# Mutations in a nanobody against an actinomycete alpha/beta fold hydrolase

The target is an alpha/beta fold hydrolase from Actinomycetes, possibly a single domain of the protein.

Target sequence: MRIDVDVVRVDDIAVGYRHAGSGRSGVPWVFVHGLGEDSASWAAQLSVIGETRPAFAVDVRGHGRTRLGRADGTLRQLADDLLGFLRTVGPSVCVGFSMGGAVVLAAAAREPELVEHVVPVCTSSVVGRRAAERFRTRADGIEAGGAEFARASLSENLTANVPDRPPAGWAEQLASRLAAIGDGKGYANGARAMASMHEDPLTPRLAGVRAPVDVFVGERDTSCPWRAGEIIAGAVSDGRCHLLPGVGHFVNIERPDVLTGALTSLR

Starting nanobody, numbered sequentially along the chain: QVQLVESGGGLVQAEGSLRLSCLVSGDIFSKYAIGWYRQAPGKQREFVARIMLGGLTVYADSVRGRFTISKDNSKKTLYLQMGSLQPEDTAVYYCRLYAKDGYWGQGTQVTVSS

Predicted structure:
């Protein structure tokens, strides 16, 4: 499946994205990556989903091909960016991993007409105090230590949270993510957006979501465990929570095949 | 001020064809996705087709292969070429521009007699 790369103007930034399924019909799928990666992390899913419908993977502000612009360290701004992209393609199925899960939920709650189905993956609608402190410490460290600190922080986080035996293509996966964060300023901005959920949790706002919500949770995910998925599913009017067997938080690294299978089963 | 004005509706026999137009006033036409919805009496408004900013198209399953959406940026006009019309296609057809607050046209009636 051919994956093309492009850019579209959205407010104060130009959003970079990957896409597949040119010439296909049907409701498009829009993918939003997690903290410290970019649209390249969705390549396997784009290839499969693009066989039957248009599929897009966006680069979040300050990641990949999307410049930082006038960033404010908030989930609201990241959701505004996604909503701006959705206005260029219309109502879509929105899939978000981790940070991207919070982004797609926030977008769906604020403009429910633009989101036809929400698929949050390994994510949460709240951030606890200790997690918020860790996100803030990471952002502060990047701001003080620059790109070198950002790369070290990303490498350390991924190494600590991926299984004992690195999957095939680990070096390429790591290199791709290191390239995606560049100078680290977008990585810091995303970390601050996640920390902001401690003071302004997403859960109360999920009543605004009208689309069906299918939450996927990694069985061994200690960052966003089963209960986090249950909270999301219970806070929306039409929610379900599903288990991804045998994986931790970084399902897109550990078992991209399991993630792809789960997504295609939704149809 | 942005306005969307549909035209081209009417009465047509089953298996017939119609072409709908939607003229958009203002410079906003080329910035957003734009499409067609329809609403049959007593039913919810439903999606028909749209064209994305980059030219990609989306169709509802019920119209795929029979309807063709297109646009002309220089004329700020959206089109819907409807072929092989059936009585279930009878509805008011609305143009929608996917800007932030959303813009809808007034609708144009399409009636397909059996």
């Amino acid at each position: 499946m051919r994956i093309d790369v492009d850019v579209v103007r959205v407010d104060d930034i130009a959003v970079g994205y990957r896409h597949a399924g040119s010439g296909r019909s049907g409701v498009p799928w829009v993918f939003v990556h997690g903290l410290g990666e970019d649209s390249a992390s969705w390549a396997a899913q784009l290839s499969v989903i693009g066989e039957t419908r248009p599929a897009f993977a966006v680069d979040v502000r300050g990641h990949g091909r999307t410049r930082l612009g006038r960033a404010d360290g908030t989930l609201r701004q990241l959701a505004d960016d996604l909503l701006g992209f959705l206005r260029t393609v219309g109502p879509s199925v929105c899939v978000g991993f981790s940070m991207g899960g919070a982004v797609v939920l926030a977008a769906a709650a604020r403009e429910p007409e633009l989101v036809e189905h929400v698929v949050p993956v390994c994510t949460s609608s709240v951030v606890g105090r200790r997690a918020a402190e860790r996100f803030r410490t990471r952002a502060d460290g990047i701001e003080a230590g620059g790109a070198e600190f950002a790369r070290a922080s990303l490498s350390e986080n991924l190494t600590a949270n991926v299984p004992d035996r690195p999957p095939a293509g680990w070096a390429e996966q790591l290199a791709s993510r290191l390239a995606a964060i560049g100078d680290g300023k977008g990585y810091a901005n995303g970390a601050r957006a996640m920390a902001s959920m401690h003071e302004d949790p997403l859960t109360p706002r999920l009543a605004g979501v009208r689309a069906p919500v299918d939450v996927f949770v990694g069985e061994r995910d200690t960052s966003c465990p089963w209960r986090a998925g249950e909270i999301i599913a219970g806070a929306v009017s039409d929610g379900r929570c599903h288990l991804l067997p045998g994986v931790g938080h970084f399902v897109n690294i550990e078992r991209p095949d399991v993630l792809t299978g789960a997504l295609t089963s939704l149809r | 001020q942005v306005q969307l004005v549909e035209s081209g509706g009417g009465l047509v026999q089953a298996e017939g064809s119609l072409r709908l137009s939607c003229l958009v006033s203002g410079d906003i036409f080329s910035k957003y996705a734009i499409g067609w919805y329809r609403q049959a009496p007593g039913k919810q408004r439903e999606f028909v087709a749209r064209i994305m900013l980059g030219g990609l198209t989306v169709y509802a399953d019920s119209v795929r292969g029979r309807f063709t959406i297109s646009k002309d940026n220089s004329k700020k006009t959206l089109y819907l070429q409807m072929g092989s019309l059936q009585p279930e296609d009878t509805a008011v057809y609305y143009c929608r521009l996917y800007a932030k607050d959303g813009y809808w046209g007034q609708g144009t009636q399409v009636t397909v007699s059996s």

All structures and binding effects described here are computed predictions, and none has been measured.

## K100W in CDR3

On this prediction, K100W would make binding much weaker. In the starting design, the binder's Lys100 lies against Arg87, on a helix of the target. The mutant cannot be placed on the target with confidence, so the contacts of tryptophan are unknown.

Lysine is slender and can rest its carbon chain against an arginine while turning its charge away. A rigid indole may be too bulky for that arrangement. The starting design remains the current lead.

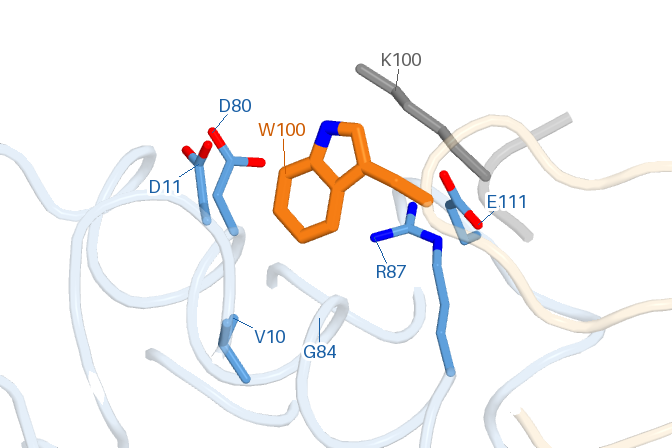
K100W near target Asp80, Gly84, Arg87 and Glu111, with the old side chain in gray, the new one in orange and target residues in blue. These views use one predicted model apiece and draw its polar contacts as dashes; the text follows the consensus of the predictions, so the two can differ.

## Y98N in CDR3

The predicted interaction between the target and the Y98N mutant suffers badly. The binder's Tyr98 rests on target Gly90 and Pro91, in the loop that follows the Arg87 helix. With asparagine, the model finds no dependable binding arrangement.

Glycine and proline offer the kind of exposed backbone and nonpolar ring that an aromatic face covers well. A short, polar amide probably cannot replace that cover, and Tyr98 stays.

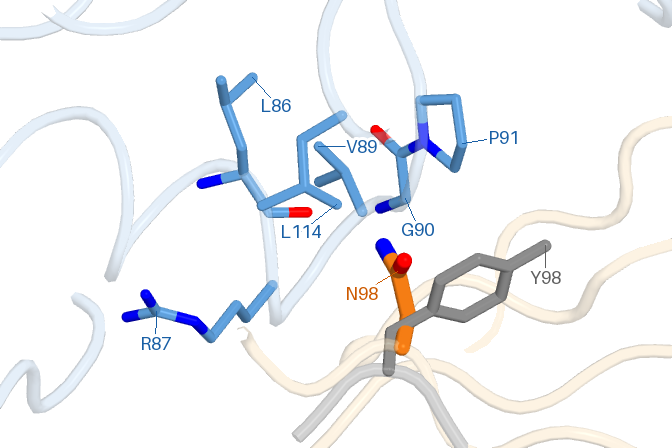
Y98N laid onto the earlier design's pose, near target Arg87, Gly90, Pro91 and Leu114.

## Y32D in CDR1

If Y32D is introduced into the binder, binding to the target is expected to weaken sharply. The binder's Tyr32 sits against target Arg87, whereas the mutant's position on the target is uncertain.

Aspartate could in principle pair with arginine, but opposite charges need suitable reach and geometry to repay the cost of shedding water. The result suggests that the broad tyrosine ring is worth more here than a negative charge. The current lead is unchanged.

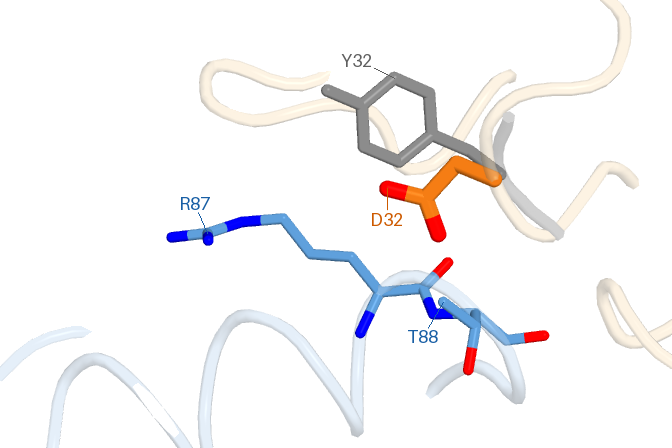
Y32D overlaid on the earlier design's pose, beside target Arg87 and Thr88.

## K31H in CDR1

K31H is predicted to make binding much weaker. The binder's Lys31 only grazes target Thr88, and histidine does the same, so the contacts do not explain a loss this large. The mutation is not kept.

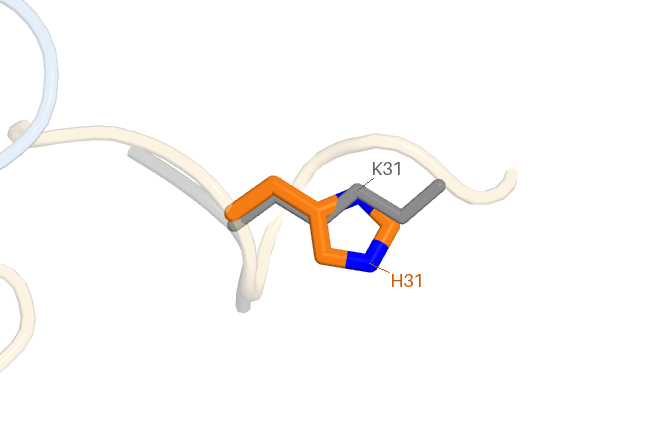
K31H, with no target residue close enough to be drawn.

## R50S in CDR2

The modelled interaction suffers heavily with R50S. The binder's Arg50 hydrogen-bonds to the backbone of target Val89 and Pro91 and lies along the stretch from Val89 to Pro91. The serine mutant has no reliable placement.

Arginine carries several hydrogen-bond donors at the end of a long chain, which suits exposed backbone carbonyls. Serine can donate a hydrogen bond but is probably too short to reach them. Arg50 is retained.

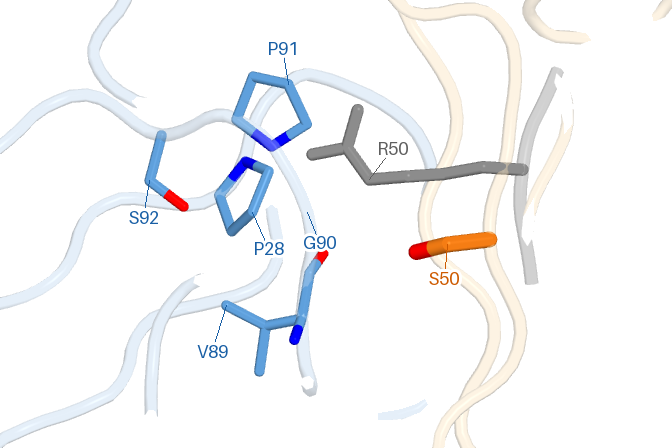
R50S near target Pro28, Val89, Gly90, Pro91 and Ser92.

## R50V in CDR2

With R50V in the binder, predicted binding falls steeply. Again the model cannot settle on a complex.

The target's Val89 and Pro91 have nonpolar side chains, but Arg50 engages their polar backbone as well. Valine has no side-chain donor and little reach, so it likely gives up both the hydrogen bonds and much of the packing. The starting design is still the current lead.

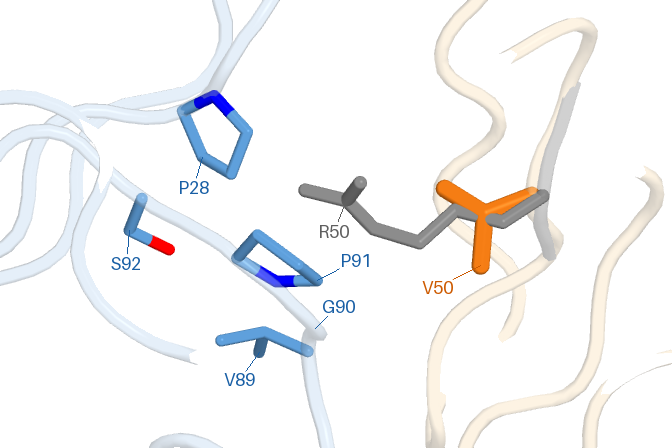
R50V superimposed on the earlier design's pose, near target Pro28, Val89, Gly90 and Pro91.

## V58I in CDR2

On this prediction, V58I would make binding weaker. The binder's Val58 sits against Gly26 in a target loop. Isoleucine keeps that contact and also reaches target Pro28.

The added contact does not account for the loss. One possibility is that extra bulk on a side chain branched close to the backbone fits this loop awkwardly. Val58 stays.

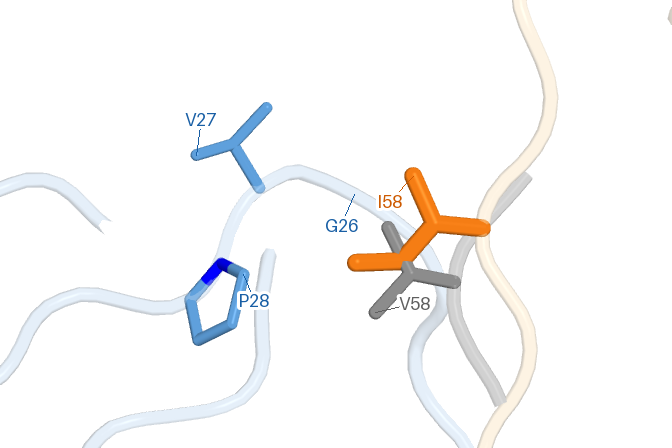
V58I beside target Gly26, Val27 and Pro28.

## G54H in CDR2

The computed interaction benefits from G54H. The binder's Gly54 makes no lasting contact with the target, while histidine hydrogen-bonds to Tyr17 on a target strand. Nearby, the binder's Thr57 gains a hydrogen bond to target Ser25 and a backbone-to-backbone bond with target Gly26.

An imidazole can donate or accept a hydrogen bond, making it a natural partner for a tyrosine hydroxyl. The gain may come from this new anchor, from a better seating of CDR2, or from both. The G54H mutant becomes the current lead.

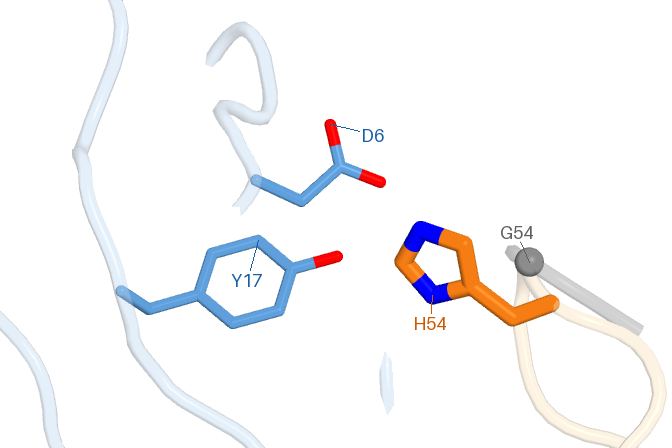
G54H near target Asp6 and Tyr17.

## R50M in CDR2

If R50M is added to the current lead, binding is predicted to weaken greatly. In this background, the binder's Arg50 still bonds to the backbone of target Val89 and Pro91, and it rests on Gly90 and Pro91. The methionine mutant yields no trustworthy complex.

Methionine keeps much of arginine's length and flexibility but lacks its charge and donors. A long nonpolar chain alone therefore seems insufficient, and the mutation is dropped.

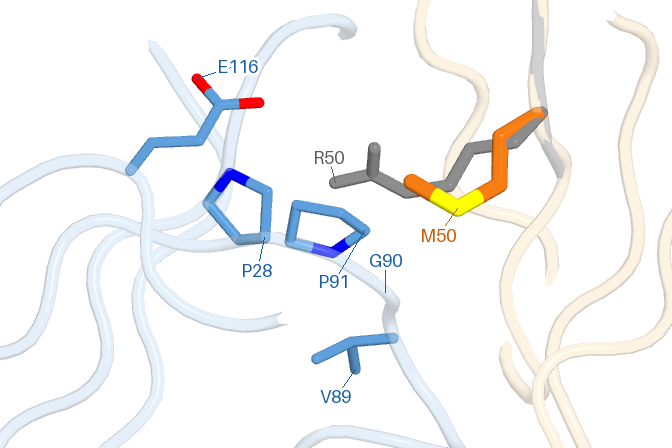
R50M laid onto the earlier design's pose, near target Pro28, Val89, Gly90, Pro91 and Glu116.

## R50Q in CDR2

R50Q would make binding far weaker, according to the model. Arginine's hold on the backbone of target Val89 and Pro91 gives way to an uncertain placement.

Glutamine can donate hydrogen bonds, but it is shorter and neutral. Polarity alone appears not to meet the need, which may combine reach, donor geometry and positive charge. The current lead keeps Arg50.

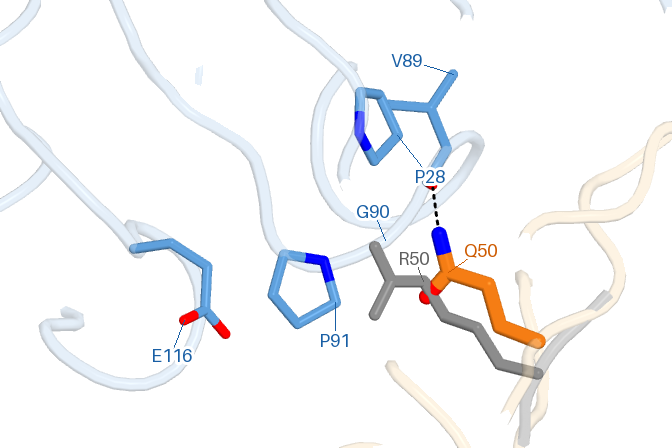
R50Q near target Pro28, Val89, Gly90, Pro91 and Glu116.

## V58L in CDR2

The predicted interaction is essentially unaffected by V58L. In the current lead, the binder's Val58 contacts target Gly26 and Val27, and leucine does likewise. Elsewhere, binder Leu53 gains packing against target Phe85 and Val89, and binder His54 against target His19, while binder Thr57 loses its hydrogen bonds to target Ser25 and Gly26.

These changes may roughly cancel. Leucine branches farther from the backbone than isoleucine, which could explain why it is tolerated, although the two are tested in different backgrounds. V58L is not carried forward.

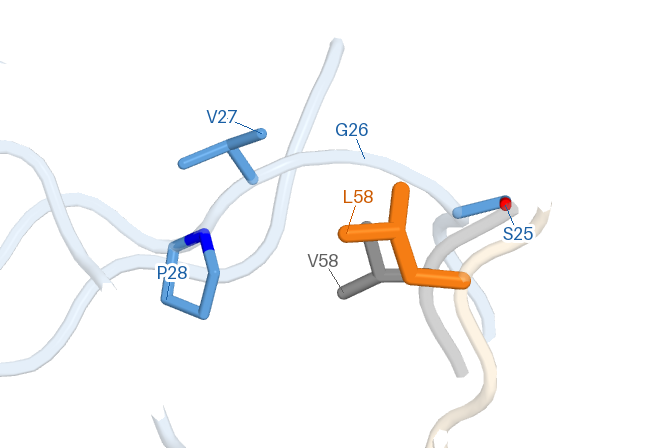
V58L beside the target loop of Ser25, Gly26, Val27 and Pro28.

## R50Y in CDR2

If R50Y is introduced, binding is expected to drop sharply. The model offers no firm position for the mutant, so nothing can be said to replace the bonds from Arg50 to target Val89 and Pro91.

Tyrosine has reach and a hydroxyl donor, but it is rigid and uncharged. Like serine, valine, methionine and glutamine, it lacks the guanidinium group, which is the likeliest common reason for these losses. The G54H mutant remains the current lead.

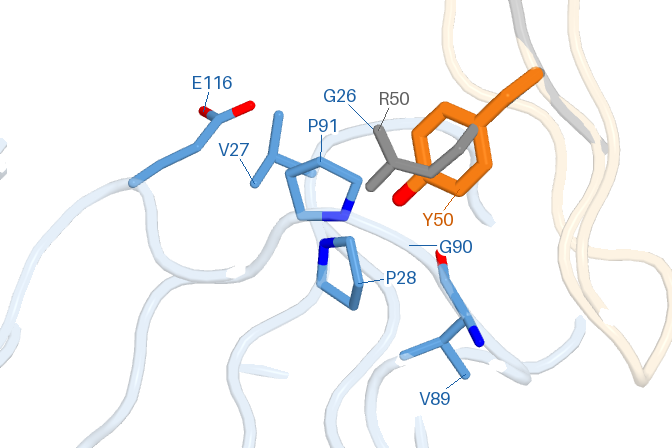
R50Y overlaid on the earlier design's pose, near target Pro28, Val89, Gly90 and Pro91.

## M52I in CDR2

On this prediction, M52I would make binding much stronger. The binder's Met52 packs against target Pro28, Phe56 and Val89. Isoleucine keeps Pro28 and Val89 but gives up Phe56, while the neighbouring binder residue Leu53 gains contact with target Tyr17, Phe56 and Phe85.

The shorter, stiffer isoleucine may let Leu53 settle into this aromatic patch while keeping position 52 hydrophobic. The benefit thus seems to come through a neighbour, since the mutated residue itself touches less of the target. M52I joins G54H in the current lead.

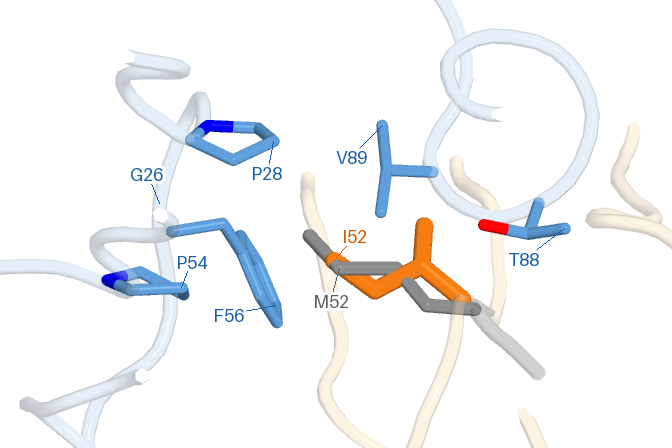
M52I among target Pro28, Pro54, Phe56, Thr88 and Val89.

## Y98F in CDR3

The modelled interaction stays about the same with Y98F. The binder's Tyr98 now lies against target Arg87, Gly90 and Pro91. Phenylalanine keeps these contacts and adds target Leu114. Binder Leu53 also picks up target Val8, while binder Ile52 loses target Pro28.

Set beside the large predicted loss with asparagine, this suggests that the ring matters and the hydroxyl is dispensable. With no clear gain, the current lead keeps Tyr98.

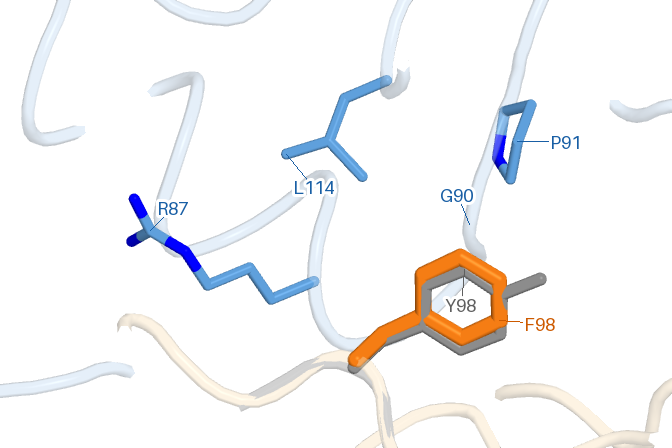
Y98F near target Arg87, Gly90, Pro91 and Leu114.

## K31S in CDR1

If K31S is introduced, predicted binding changes little. Serine, like the binder's original Lys31, only brushes target Thr88.

Neither the length nor the charge of lysine seems necessary in this background, so their removal is not an obvious explanation for the K31H result. K31S is not adopted.

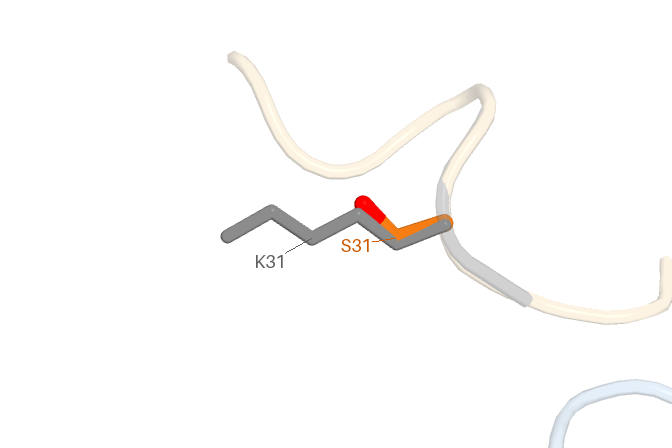
K31S, with no target residue near enough to be shown.

## The resulting design

The best design carries G54H and M52I, both in CDR2. It is predicted to bind far better than the starting nanobody, and its interface is modelled with confidence.

Final sequence: QVQLVESGGGLVQAEGSLRLSCLVSGDIFSKYAIGWYRQAPGKQREFVARIILHGLTVYADSVRGRFTISKDNSKKTLYLQMGSLQPEDTAVYYCRLYAKDGYWGQGTQVTVSS

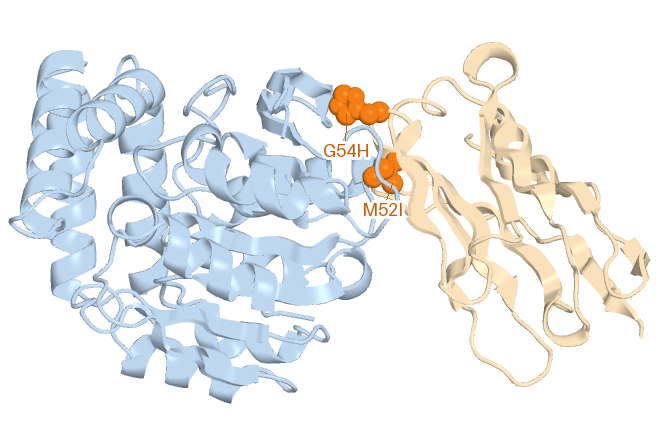
The whole final complex, with the target in pale blue, the binder in pale orange and the side chains that differ from the start as orange spheres.

## What this target wants from a binder

The predictions favor a binder that grips the target from Arg87 to Pro91. Binder position 50 calls for arginine, which bonds to the backbone of target Val89 and Pro91. Position 98 suits an aromatic ring, either tyrosine or phenylalanine, over target Gly90 and Pro91. Tyr32 and Lys100 are best left against target Arg87. In the final model, binder Ala33 also forms a backbone bond with that arginine, and binder Arg96 a salt bridge with target Glu113, although neither position is tested.

The predicted gains lie in CDR2. Position 52 favors a compact hydrophobic isoleucine against target Pro28 and Val89, with Leu53 beside it on target Tyr17, Phe56 and Phe85. Position 54 favors histidine, which hydrogen-bonds to target Tyr17. Binder Thr57 and Val58 follow the target loop from Ser25 to Val27, and leucine is tolerated at 58.

The predictions argue against replacing Arg50, exchanging the rings at 32 and 98 for short polar side chains, and placing tryptophan at 100 or isoleucine at 58. Position 31 accepts serine but disfavors histidine, so even a residue at the margin of the interface deserves checking before it is changed.